Substitutions in a nanobody against a MarR family regulator

The target is a MarR family transcriptional regulator from Methanobrevibacter sp.: MIDLNSGDERIPFTPVALYIDYISIQYTKYLKDNYPEITPRDFTYLSTIHHNPGLTQRELSEILFVSEANVAQIIKRLEKNELVHRGSDENNKSKKILNVTDKAKLIISSLLKEMYEFDSKFFEDYSDEEAEKFKKMIHAYYDWANLFVNFK

The starting nanobody, numbered sequentially like the target, is: QVQLVESGGGLVQAGGSLRLSCAVSGRGSSRFIMGWFRQAPGKEREFVAGISGSGDSTYVADSAKGRFTISRDNAKNSVYLQMDSLKPEDTALYYCAATPPLIENVEIPDYDVFYWGQGTQVTVSS

All structures and binding effects here are predicted by computation, not measured in a laboratory.

What verdict would you give R to Q at position 31, F to E at 32 and V to I at 113 of the nanobody? In CDR1, R31 forms a salt bridge with target E132 and F32 rests on target Y116, while the V113 backbone in CDR3 hydrogen-bonds to target K113. Very unfavourable: predicted binding falls sharply, so the start remains the working design. Q31 loses contact and I113 only grazes K113. E32 hydrogen-bonds to Y116, probably a poor trade for aromatic packing.

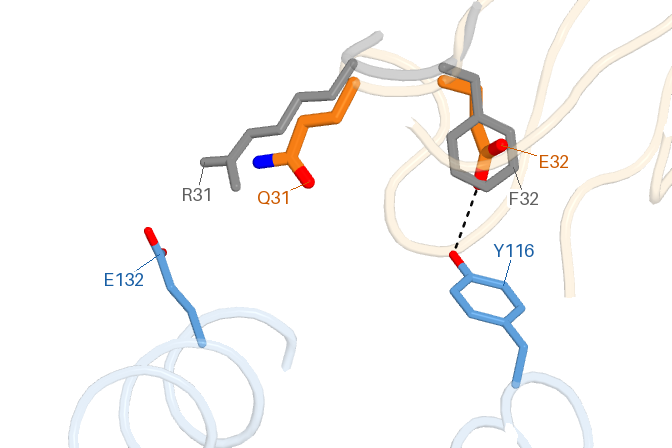
F to E at 32 and R to Q at 31 near target Y116 and E132, with old side chains gray, new ones orange and target residues blue. Here and below, any dashes link polar atoms that lie close in one sampled model; the text counts only contacts that most of the models share.

Are R to L at 27, F to L at 114 and Y to W at 115 harmful or helpful? In CDR1, R27 pairs with target D128 and hydrogen-bonds to the backbone of F123 and Y126. In CDR3, F114 lies against target L112, K113 and Y116, while Y115 touches Y116 and hydrogen-bonds to E117. Harmful, by prediction, and not adopted. The nanobody shifts, and although L114 and W115 still pack, L27 loses contact, plausibly because leucine offers neither charge nor side-chain hydrogen bonds.

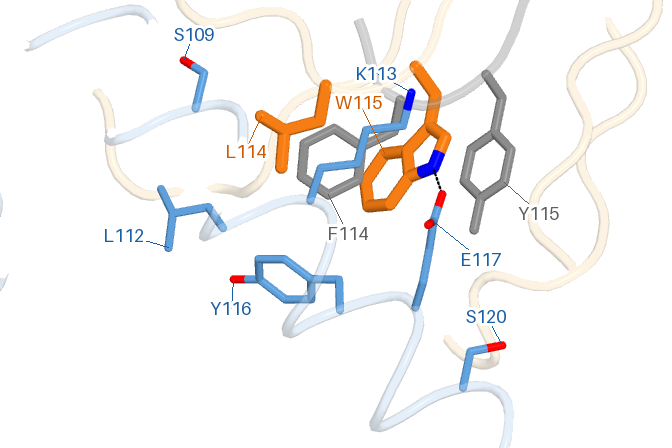
F to L at 114 and Y to W at 115 beside target L112, K113, Y116 and E117.

Is complex formation favoured by R to Y at 31, T to S at 99 and F to W at 114? R31 pairs with target E132, T99 in CDR3 has no stable contact, and F114 covers target L112, K113 and Y116. It is predicted to be favoured, and this candidate becomes the working design. Y31 only brushes E132 and S99 makes no contact. W114 keeps the packing and hydrogen-bonds to S109 and, through its backbone, K113. Its larger ring, with an NH donor, may explain the gain, though no candidate isolates it.

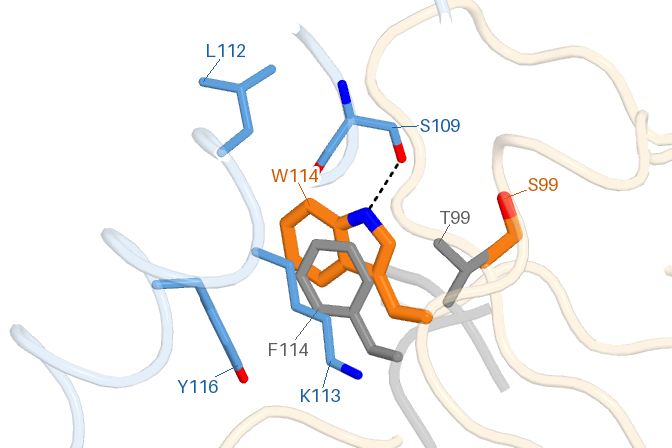
F to W at 114 and T to S at 99, with target S109, L112, K113 and Y116.

How do F to L at 32 and D to E at 112 change affinity? F32 rests on target Y116, and D112 in CDR3 hydrogen-bonds to target S109. They probably lower it greatly and are discarded. L32 leaves Y116, and E112 merely skims H50 and S109. Even these conservative substitutions seem to spoil the fit.

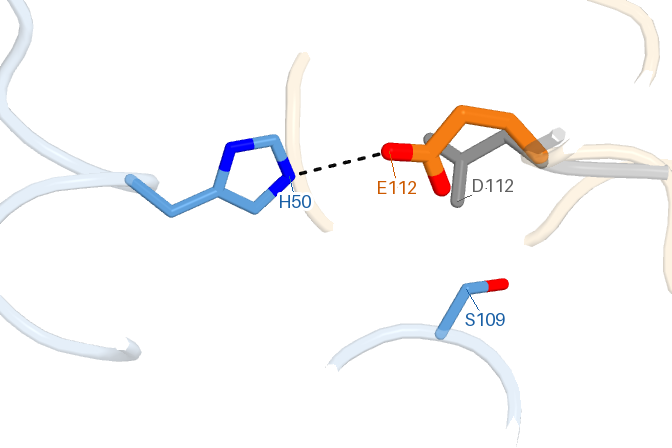
D to E at 112 near target H50 and S109.

Would you keep Y to G at 111 with D to N at 112? In CDR3, Y111 packs against target H50, K105 and L106, and both its backbone and D112 hydrogen-bond to S109. Drop it; predicted binding suffers. Both replacements make only glancing contact, and glycine, lacking a side chain, probably leaves this patch uncovered.

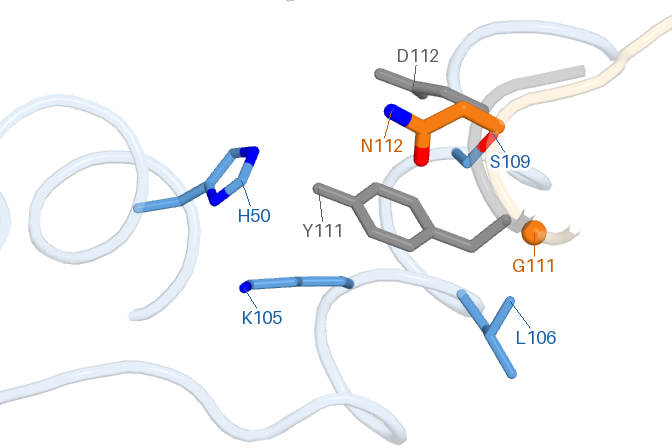
Y to G at 111 and D to N at 112 beside target H50, K105, L106 and S109.

How would you judge L to F at 102 with D to Y at 112? In CDR3, L102 touches target L112, and D112 hydrogen-bonds to target S109. Favourable: predicted binding rises, and both enter the working design. F102 stays on L112, while Y112 lies against S109 and hydrogen-bonds to target H51. Tyrosine may suit this site by combining a broad ring with a far-reaching hydroxyl.

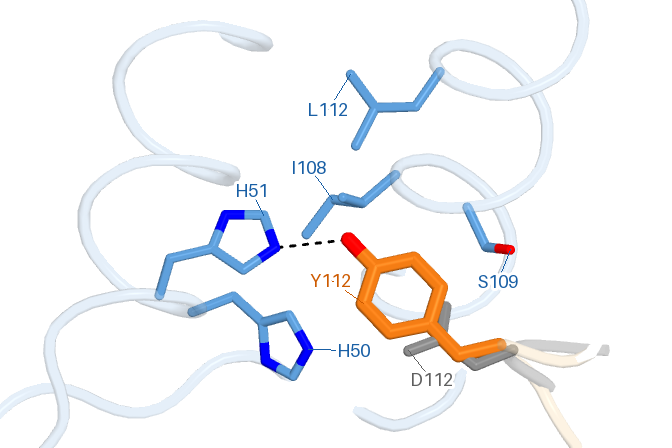
D to Y at 112 among target H50, H51, S109 and L112.

Do Y to M at 111 and Y to V at 112 help or harm the complex? Y111 now packs on target H50 and K105 and hydrogen-bonds to H50 and S109, while Y112 contacts H51 and S109. They are predicted to harm it and are left out. M111 settles on target D102 and L106, and V112 hardly reaches S109. Losing the bonds to both histidines is a likely cost.

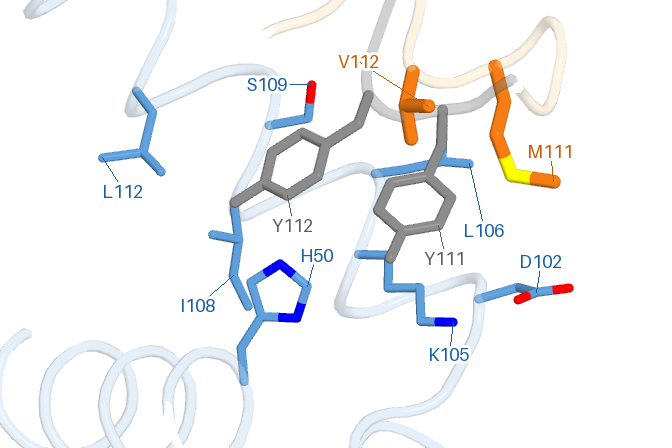
Y to M at 111 and Y to V at 112 near target H50, D102, L106 and S109.

Do Y to F at 31 and F to D at 102 favour or disfavour the complex? Y31 brushes target E132, and F102 sits on target L112. They strongly disfavour it in the model, so neither stays. F31 has no lasting contact, and D102 only grazes H50, H51 and L112. A carboxylate is probably a poor partner for the target's leucine.

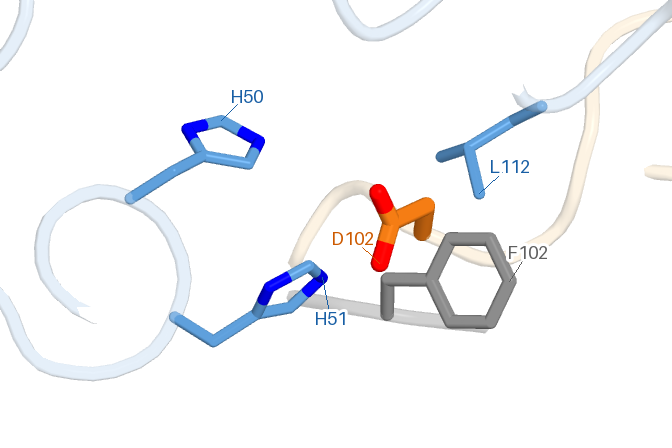
F to D at 102 beside target H50, H51 and L112.

What happens to affinity with Y to D at 111 and Y to L at 115? Y111 engages target H50, K105 and S109, while Y115 lies against K113 and hydrogen-bonds to E117. Predicted affinity drops steeply, and the working design stands. The model cannot place this candidate reliably, so blaming the loss of two rings and their hydroxyls is conjecture.

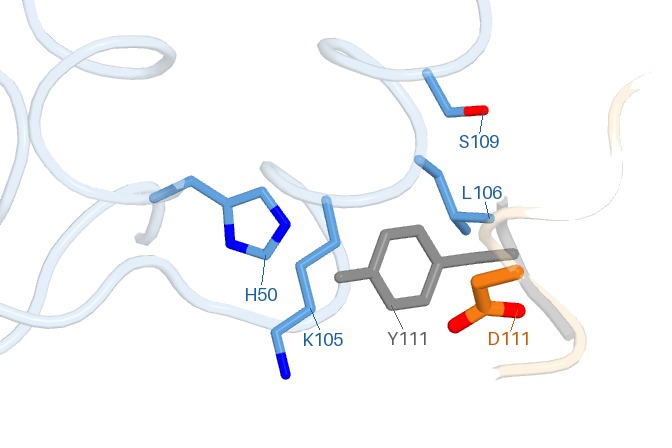
Y to D at 111, overlaid on the working design's pose, with target H50, K105, L106 and S109.

Would you keep or drop F to L at 102, Y to F at 112 and W to F at 114? F102 touches target L112, Y112 hydrogen-bonds to H51, and W114 bonds to S109 while covering L112, K113 and Y116. Drop them; predicted binding suffers badly. L102 slips off target L112. Both new phenylalanines pack, but the bonds to H51 and S109 vanish, suggesting that the rings' polar groups matter.

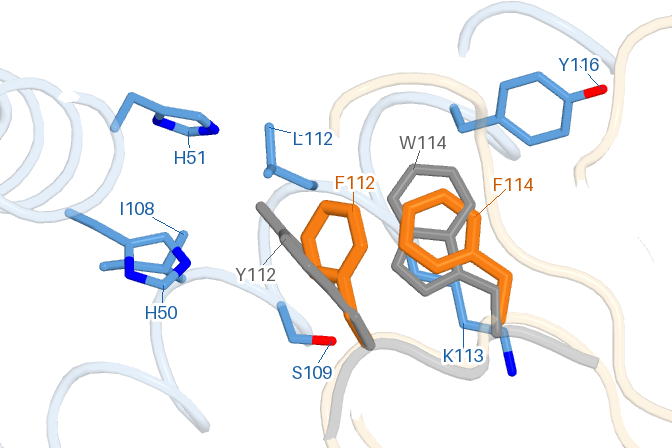
W to F at 114 and Y to F at 112 near target H51, S109, L112 and Y116.

What is your verdict on F to W at 102 and Y to R at both 111 and 112? F102 contacts target L112, and the tyrosines hydrogen-bond to target H50 and H51. Very unfavourable: computed binding plunges, and the candidate is rejected. W102 retains its contact, but R111 packs only against L106 and R112 makes faint contacts. Flexible, positive side chains may fit poorly near target K105.

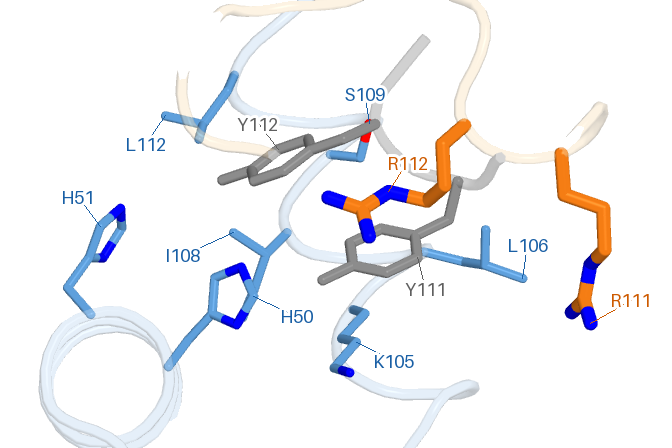
Y to R at 111 and 112 beside target H50, H51, K105 and L106.

Are R to P at 27, F to K at 102 and Y to I at 111 helpful or harmful? R27 reaches target Y116, F123, Y126, D128 and A131, F102 rests on target L112, and Y111 engages H50, K105 and S109. Very harmful, by prediction, so none is kept. P27 retains the backbone bond to Y116 and touches S120, but loses the salt bridge. K102 disengages, and I111 packs on K105 and L106 without hydrogen bonds. These losses probably add up.

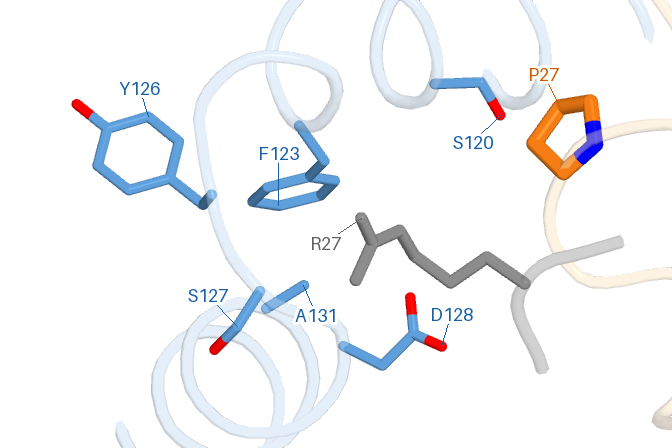
R to P at 27 near target S120, F123, Y126 and D128.

Is complex formation favoured or disfavoured by P to G at 101, F to L at 102 and Y to E at 112? P101 in CDR3 has no stable contact, F102 touches target L112, and Y112 contacts H51 and S109. The model disfavours it, leaving the working design unchanged. G101 makes no contact and L102 still packs, but E112 loses the H51 bond, a plausible cause. Glycine may also loosen the loop.

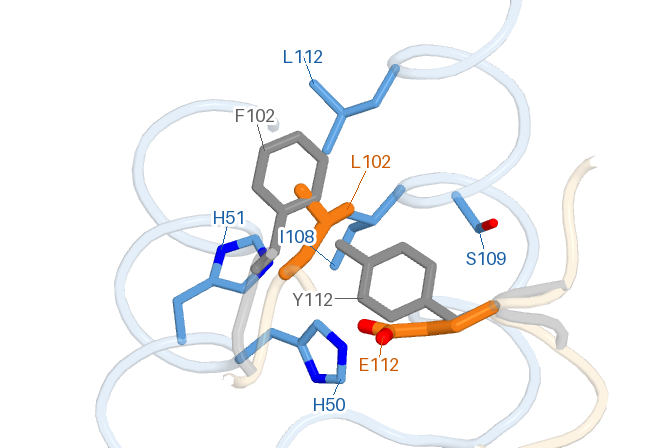
Y to E at 112 and F to L at 102 beside target H51, S109 and L112.

How do I to E at 103 and Y to H at 112 affect affinity? I103 in CDR3 currently has no firm contact, while Y112 contacts target H51 and S109. They probably lower it and are set aside. E103 finds no partner and H112 only skims S109, perhaps being too short to reach H51.

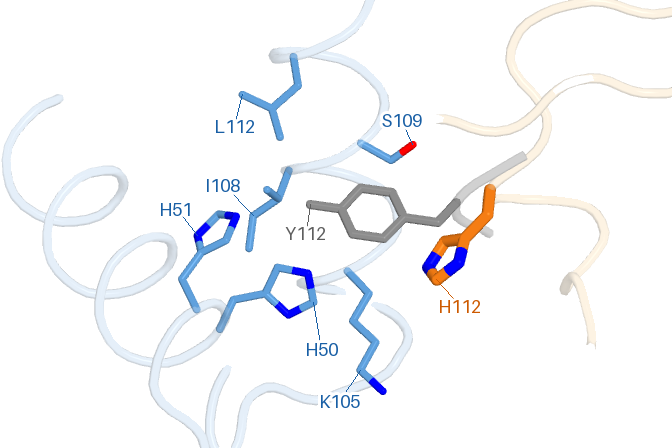
Y to H at 112 near target H50, H51 and S109.

Would you keep M to I at 34, in CDR1, with I to L at 103? Neither original residue consistently touches the target. Keep it; predicted binding improves, making this the working design. I34 stays out of contact, while L103 packs against target H50. Leucine's different branching may fit better, though an indirect effect of I34 is possible.

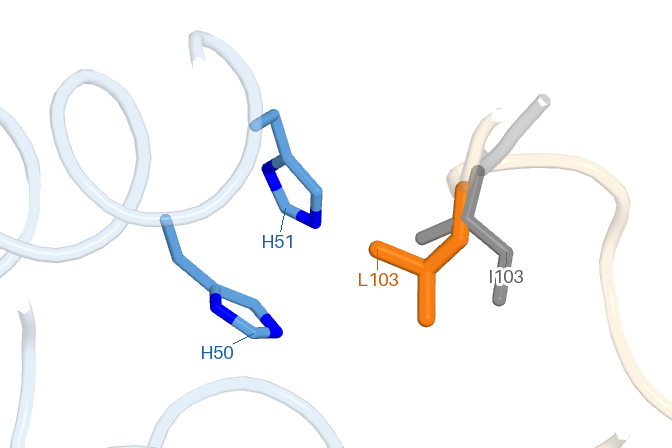
I to L at 103 beside target H50 and H51.

How would you rate R to K at 27, Y to H at 31 and Y to T at 112? R27 holds the target around D128, Y31 now hydrogen-bonds to E132, and Y112 to H51. Unfavourable: predicted binding declines, and all are dropped. K27 preserves the salt bridge but loses the hydrogen bonds to Y116 and F123. H31 disengages and T112 scarcely meets S109, so shorter reach may be the shared problem.

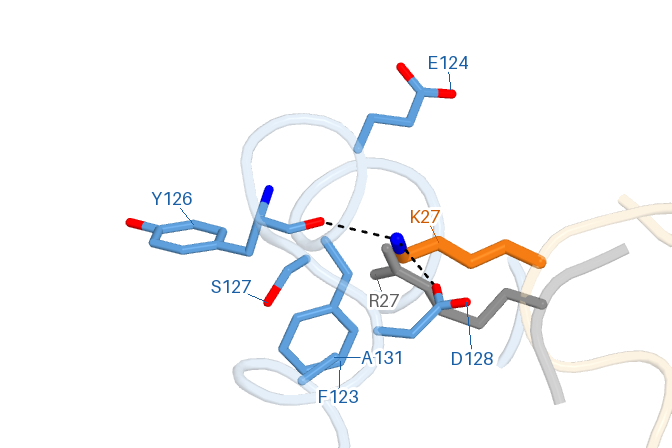
R to K at 27 near target F123, Y126, D128 and A131.

Do R to L at 27 and W to D at 114 harm or help? R27 pairs with target D128 and bonds to nearby backbone, while W114 spans target S109, L112, K113 and Y116. They are predicted to do great harm and are rejected. No dependable binding arrangement emerges, possibly because two extensive sets of contacts are disrupted together.

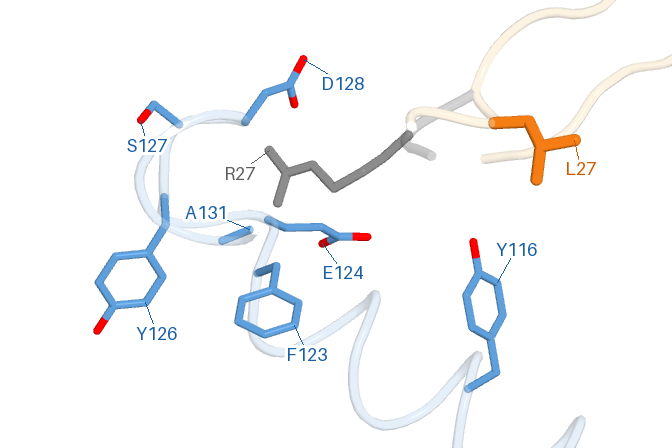
R to L at 27, overlaid on the working design's pose, with target Y116, F123, Y126 and D128.

The best design carries Y31, I34, S99, F102, L103, Y112 and W114, and is predicted to bind far better than the start, with a confidently modelled interface: QVQLVESGGGLVQAGGSLRLSCAVSGRGSSYFIIGWFRQAPGKEREFVAGISGSGDSTYVADSAKGRFTISRDNAKNSVYLQMDSLKPEDTALYYCAASPPFLENVEIPDYYVWYWGQGTQVTVSS

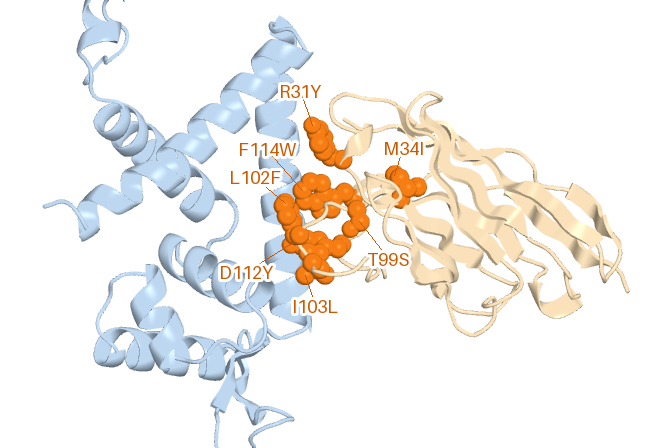
The final complex, with the target pale blue, the nanobody pale orange and side chains that differ from the start as orange spheres.

The predictions favour aromatic side chains with polar groups along the target's helices: nanobody Y111 and Y112 for target H50 and H51, W114 for the stretch from S109 to Y116, and Y115 for K113 and E117. They favour hydrophobic packing by nanobody F32, F102 and L103 on target Y116, L112 and H50, respectively. Nanobody R27 supplies charge for target D128 and donors for the nearby backbone, while Y31 reaches target E132.

Candidates fare worse in the model when they replace R27, put charges at 32, 102, 111 or 114, or exchange Y111 or Y112 for anything else tried. Because substitutions always come in groups, each single preference remains an inference.